The target is a DUF4265 domain-containing protein from Myxococcota.

Target sequence: MGSPGKRGLAAVATTVSFDKFWTWLAGHANCILRAGTPEVVLIDHEDFHWTLITEDERTLVVQLARAKDLVGELLVFPAEIAYVQVEPGDAEGEWLFECVVESEKAREVAYHFVMAHEYEDVEHRREEKWTH

Starting nanobody, numbered sequentially along the chain: QLQLVESGGGLVQPGGSLRLSCAASGFSISNYHTAWVRQPHGKGLEYIAQISAPFGDIYYSDSVKGRFTISRDNAKNTLYLQMNSLKPEDTAMYYCAKSRYGNPDDIDYKGQGTQVTVSS

All structures and binding changes here are computed predictions, with nothing measured in the lab.

## Design 1: H33Y

Before H33Y goes on the order sheet, does it hurt binding? Yes, predicted binding suffers, and the starting design remains the incumbent, the best so far.

His33, in the binder's first binding loop (CDR1), rests against target Val12. The larger tyrosine loses that contact and only grazes target Trp95. The pose shifts, and binder Ser52 also leaves Val12.

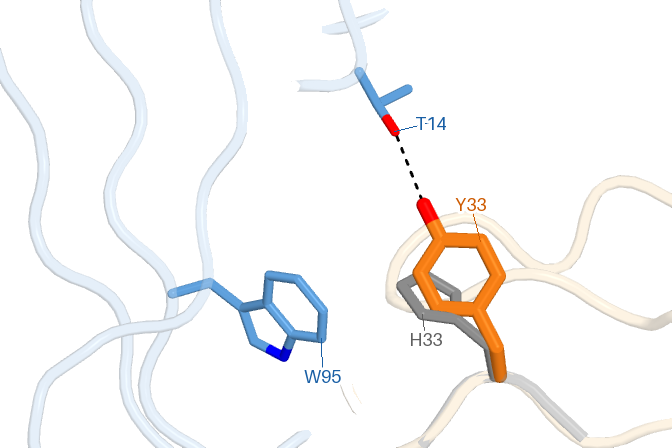
H33Y near target Thr14 and Trp95, with the old binder laid onto the new pose, the old side chain gray, the new one orange and target residues blue. Dashes in these pictures mark polar contacts in a single prediction; only those that persist from model to model count as bonds in the text.

## Design 2: S28T

What would you expect from S28T? Expect roughly unchanged binding, so the incumbent stays.

Ser28 in CDR1 lies against target His117, while threonine meets target Tyr119 instead. Both partners sit in the same loop, which seems to accept either small hydroxyl side chain.

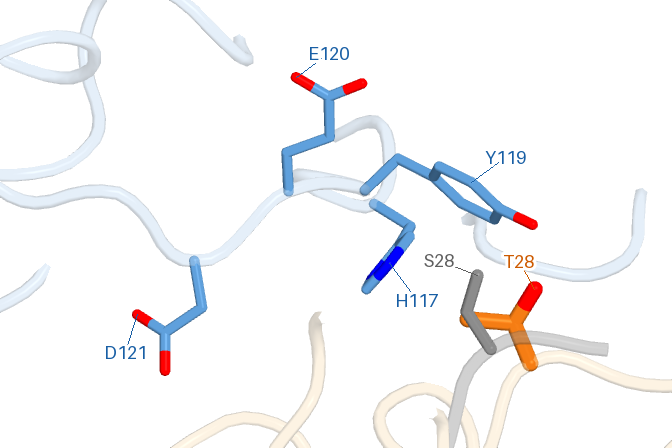
S28T beside target His117, Tyr119, Glu120 and Asp121.

## Design 3: Q50W

Does Q50W tend to improve or spoil binding? It is predicted to improve it, and this design becomes the incumbent.

At the edge of the binder's CDR2, Gln50 only brushes target Leu9, Ala10 and Val12. Tryptophan packs against Leu9 and Val12 and hydrogen-bonds to the Ala10 backbone. Its broad ring, which also carries a hydrogen-bond donor, plausibly suits this nonpolar stretch. Nearby, binder Tyr47 gains a backbone hydrogen bond with Leu9.

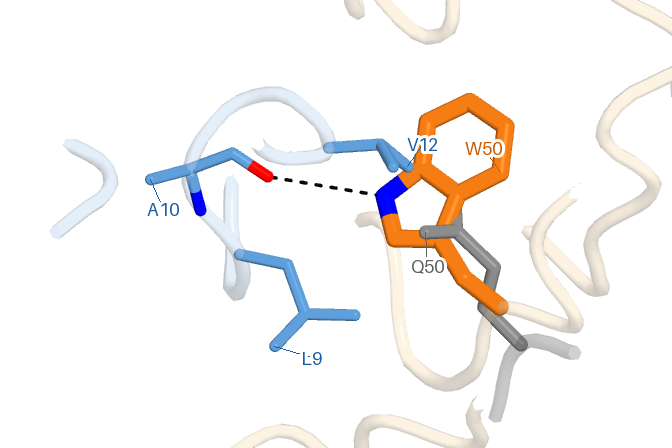
Q50W with target Leu9, Ala10 and Val12.

## Design 4: H33Y

With Trp50 in place, does H33Y hurt binding? Yes, predicted binding suffers badly, and His33 stays.

This time tyrosine keeps the contact with target Val12, but binder Trp50 loses its own, and the backbone bond between binder Tyr47 and target Leu9 goes. The rings may compete for room, although tyrosine's poor showing with Gln50 suggests it is an awkward fit regardless.

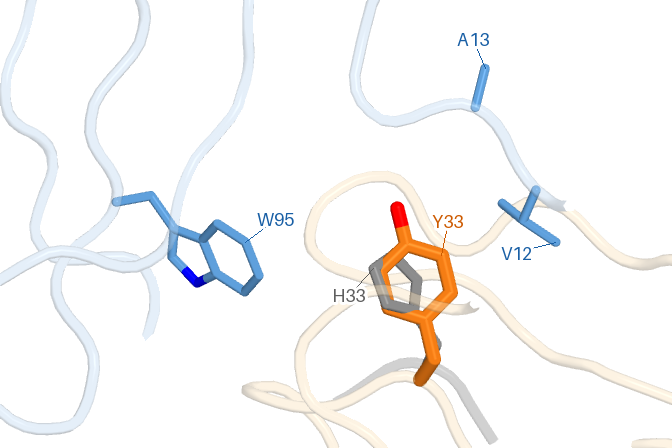
H33Y with target Val12, Ala13 and Trp95.

## Design 5: P54L

What should happen if P54L is applied to the binder? Expect much weaker binding; the swap is dropped.

Pro54 in CDR2 nestles against target Trp24, Trp95 and Phe97. With leucine, the binder cannot be placed reliably. Leucine is also hydrophobic, so proline's compact shape or its restraint on the loop may be what this aromatic patch needs.

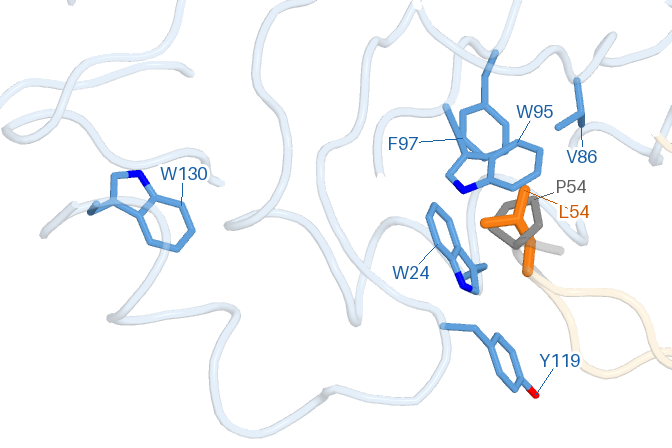
P54L among target Trp24, Val86, Trp95 and Phe97.

## Design 6: N103L

Is N103L likely to improve binding or spoil it? It spoils predicted binding severely, so Asn103 remains.

This CDR3 asparagine only skims target Ala11, and leucine does little more at target Leu9. The pose shifts and binder Tyr47 loses its backbone bond to Leu9, but the faint contacts at position 103 do not explain so large a drop.

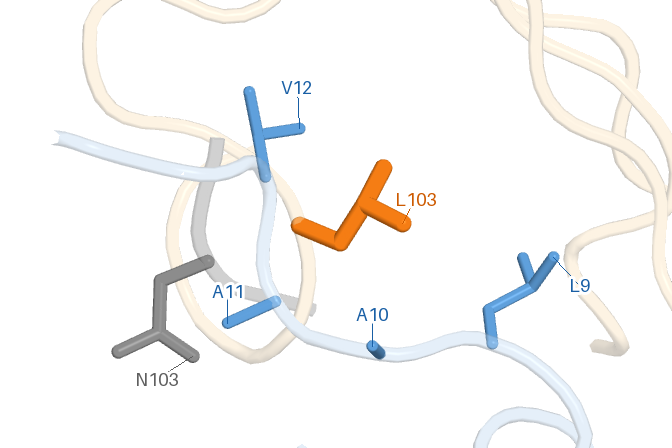
N103L beside target Leu9, Ala10, Ala11 and Val12.

## Design 7: G102W

Would ordering G102W cost any binding? Yes, a great deal in the prediction, and the incumbent stands.

Gly102 in CDR3 pairs its backbone with that of target Val12. Tryptophan trades this hydrogen bond for packing against target Pro4, Leu9 and Ala10, while the binder shifts and its His33 leaves Val12. Having no side chain probably lets glycine bring the backbones close.

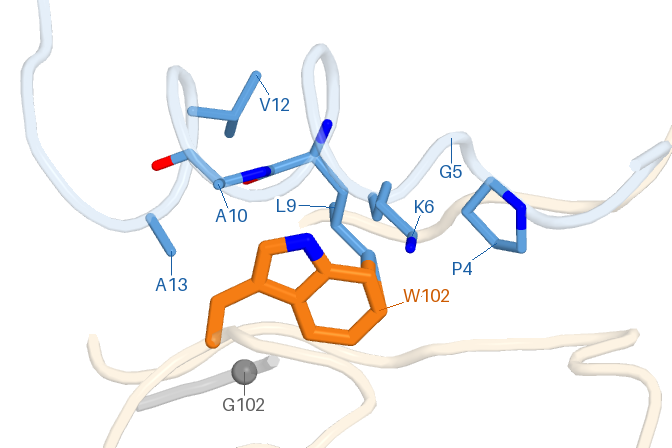
G102W with target Pro4, Leu9, Ala10 and Val12.

## Design 8: Y59E

What would you expect Y59E to do? Expect weaker binding, which leaves Tyr59 in place.

Just past CDR2, the binder's tyrosine leans on target Leu9, whereas glutamate finds no lasting partner. A charged carboxylate is probably a poor substitute for a ring beside leucine.

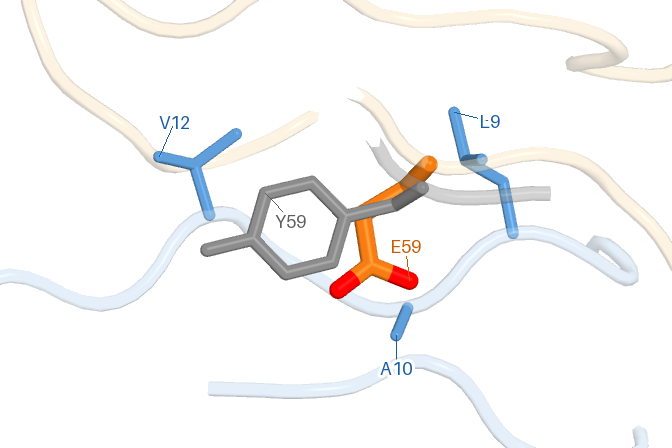
Y59E near target Leu9, Ala10 and Val12.

## Design 9: S30F

Can you tell whether S30F improves or spoils binding? It improves predicted binding, making Q50W+S30F the incumbent.

Ser30 in CDR1 hardly reaches target His117, while phenylalanine packs against it, plausibly because its ring spans the gap. The pose shifts, and the backbones of binder Gly26 and Asn31 gain hydrogen bonds to target Tyr119 and Trp95, respectively. Binder Tyr47 loses its bond to target Leu9, so that loss alone need not sink a design.

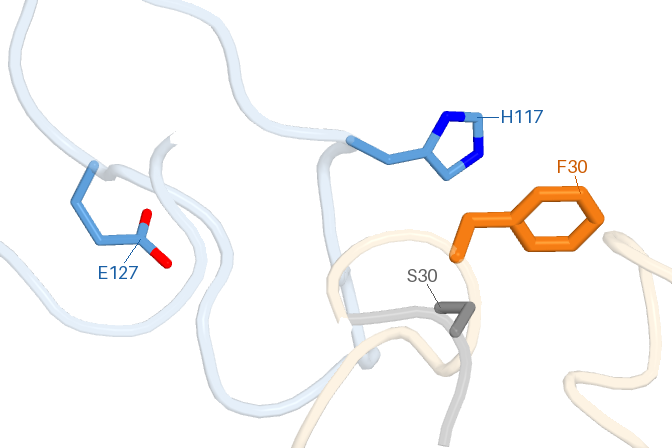
S30F with target His117 and Glu127.

## Design 10: P54F

Before you order P54F, does it harm binding? Yes, modelled binding falls sharply, and proline stays.

Binder Pro54 touches target Trp24, Val86, Trp95 and Phe97. Another aromatic ring might seem at home there, yet no dependable pose emerges. Phenylalanine may be too bulky, or may let the loop lose its shape.

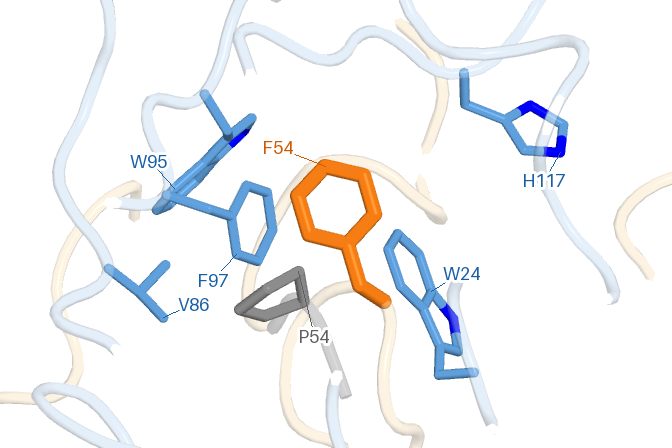
P54F among target Trp24, Val86, Trp95 and Phe97.

## Design 11: P54S

And what would you expect from the smaller P54S? Expect far weaker binding again; the incumbent holds.

Serine also leaves the binder's placement uncertain, so excess bulk cannot explain every result here. Taken together, these swaps suggest that the site favors proline's combination of compactness, nonpolar surface and rigidity.

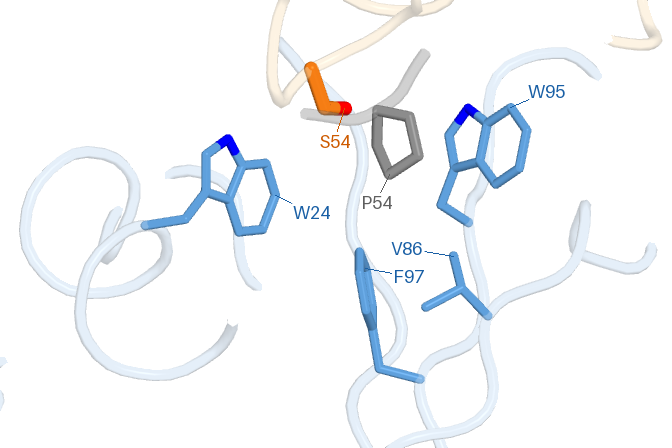
P54S laid onto the earlier design's pose, with target Trp24, Val86, Trp95 and Phe97.

## Design 12: N31D

Does N31D tend to help or hinder binding? It is predicted to hinder it, so Asn31 is kept.

This CDR1 asparagine contacts target Gly93, Trp95, Ala116 and His117. Aspartate keeps them all and adds a hydrogen bond to His117 as the pose shifts. The contacts do not explain the decline, though partly burying a charge could carry a cost.

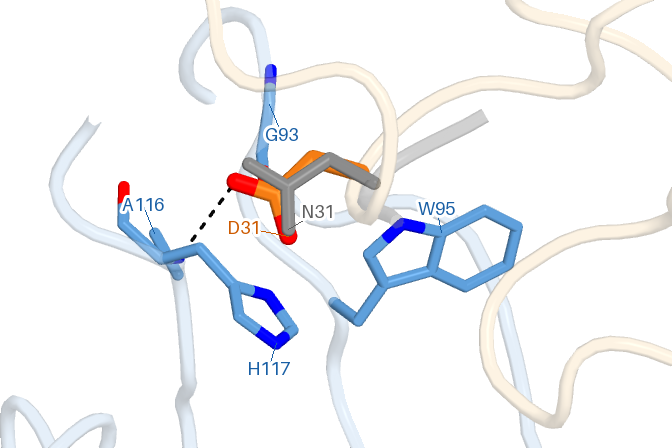
N31D with target Gly93, Trp95, Ala116 and His117.

## Design 13: W50Y

If W50Y goes on the order sheet, does binding suffer? Yes, it is computed to weaken, and Trp50 stays.

In the incumbent, binder Trp50 rests against target Leu9. Tyrosine makes no consistent contact and the pose moves, so simply being aromatic appears insufficient here.

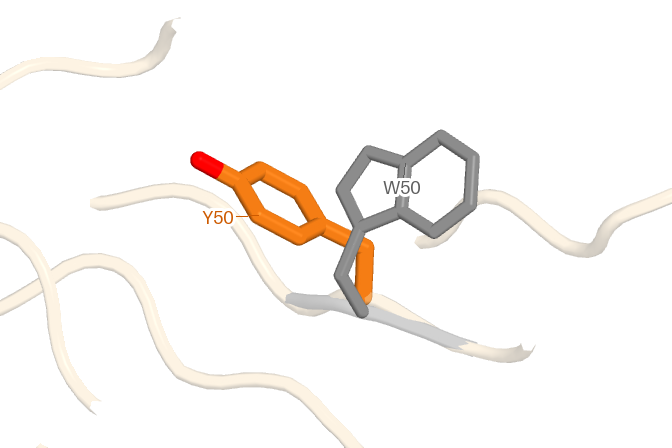
W50Y with the old binder laid onto the new pose and no target residue close enough to draw.

## Design 14: F55Y

What would you expect when F55Y adds a hydroxyl? Expect much weaker binding; Phe55 remains.

This CDR2 phenylalanine sits among target Val16, Lys20, Trp24, Val86 and Phe97. The tyrosine variant yields no trustworthy pose. Its hydroxyl may lack room or a hydrogen-bond partner in this largely nonpolar pocket.

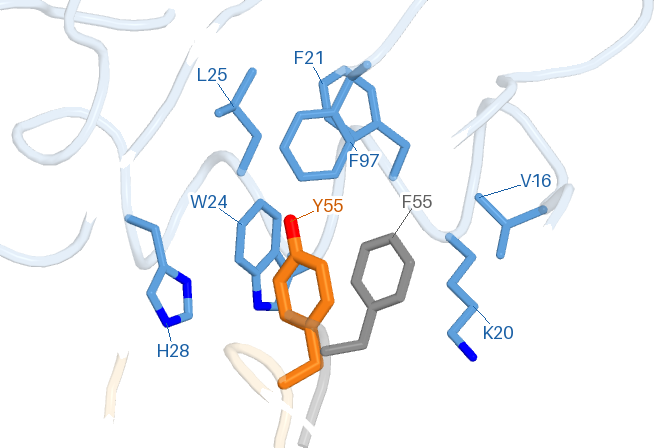
F55Y laid onto the earlier design's pose, with target Val16, Lys20, Trp24 and Phe97.

## Design 15: W50Q

Does the reversal W50Q improve or spoil binding? It seems to do neither in the prediction, so the incumbent keeps Trp50.

Glutamine now packs against target Leu9 as tryptophan does, and binder Asp105 gains a salt bridge with target Arg7. Tryptophan's earlier advantage apparently fades once Phe30 is present: a swap's value can depend on the rest of the binder.

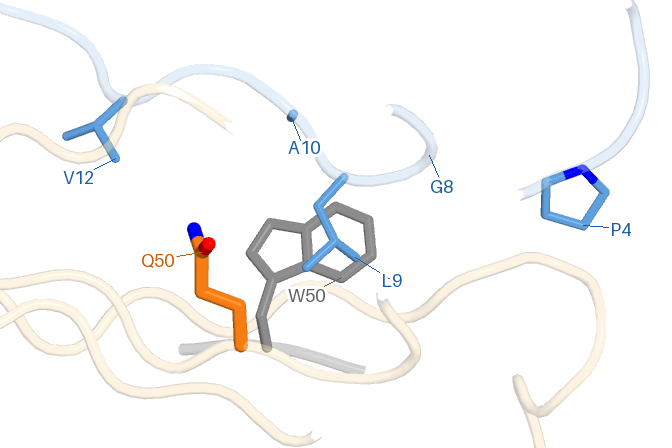
W50Q near target Pro4, Gly8, Leu9, Ala10 and Val12.

## Design 16: R100V

Before R100V is ordered, is it likely to hurt? Yes, predicted binding weakens, and Arg100 stays.

This CDR3 arginine forms a salt bridge with target Glu92 and hydrogen-bonds to the backbones of target Gly89 and Asp90. Short, uncharged valine holds none of them. Binder Tyr101 moves onto that acidic loop, but apparently cannot make up the loss.

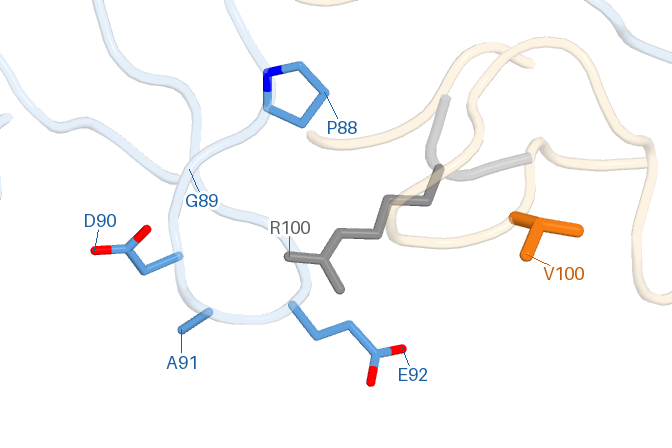
R100V beside the target loop from Pro88 to Glu92.

## Design 17: S99V

How would you expect S99V to fare against the target? Expect far weaker binding, so serine is retained.

Ser99 in CDR3 has no stable target contact. Valine reaches target Leu9, but the pose shifts, binder Phe30 leaves target His117 for Tyr119, and binder Asn31 loses its bond to target Trp95. The branched side chain may reshape CDR3 and so unsettle the wider interface.

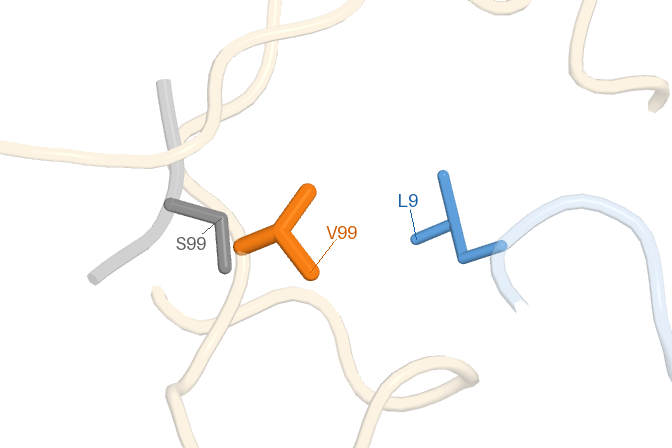
S99V with target Leu9.

## Design 18: D57N

Would you say D57N improves or spoils binding? It is predicted to spoil it badly, and Asp57 stays.

Asp57 in CDR2 forms a salt bridge with Lys20 on a target helix. Asparagine has nearly the same shape without the charge, and the binder no longer settles into a credible pose. That points to the charge pairing as important.

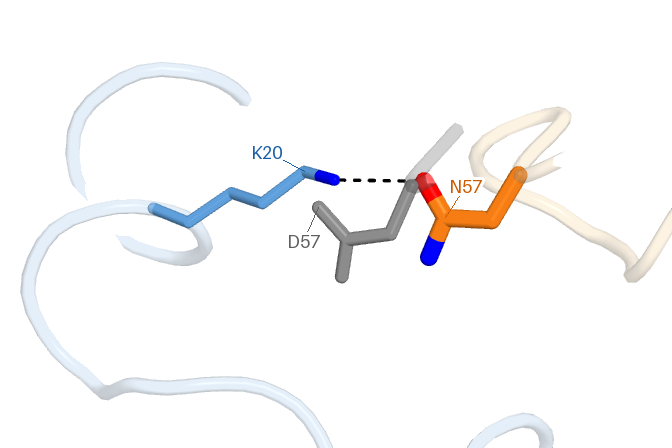
D57N with target Lys20.

## What the predictions favor

The best design overall is Q50W+S30F. Its predicted binding is far better than the starting nanobody's, with moderate confidence in the modelled interface.

Final sequence: QLQLVESGGGLVQPGGSLRLSCAASGFSIFNYHTAWVRQPHGKGLEYIAWISAPFGDIYYSDSVKGRFTISRDNAKNTLYLQMNSLKPEDTAMYYCAKSRYGNPDDIDYKGQGTQVTVSS

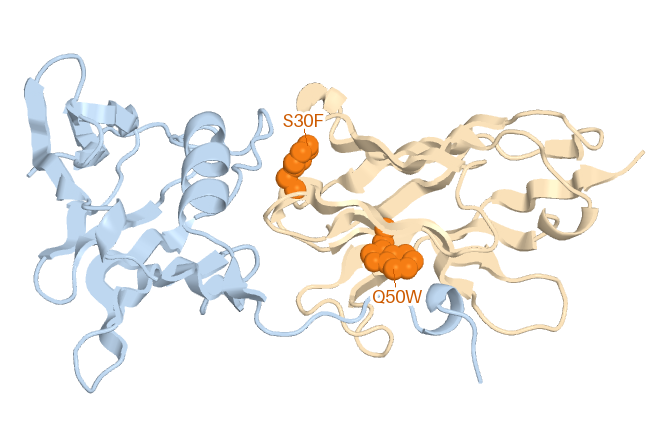
The whole final complex, with the target pale blue, the binder pale orange and the Q50W+S30F side chains as orange spheres.

The predictions favor a nonpolar core of binder Pro54 and Phe55 against the target patch around Trp24, Val86 and Phe97. Around it they favor complementary charges, with binder Asp57 facing target Lys20 and binder Arg100 facing target Glu92. In CDR1, an aromatic Phe30 and a neutral Asn31 suit the target's His117 loop. Target Leu9 accepts tryptophan or glutamine at binder position 50 once Phe30 is present.

On the binder, the predictions argue against replacing Pro54, putting tyrosine at 33, 50 or 55, removing the charge at 57 or 100, or adding a negative charge at 31 or 59. They also favor keeping Ser99, Gly102 and Asn103 small or polar, since the larger hydrophobic side chain tried at each sharply weakens predicted binding.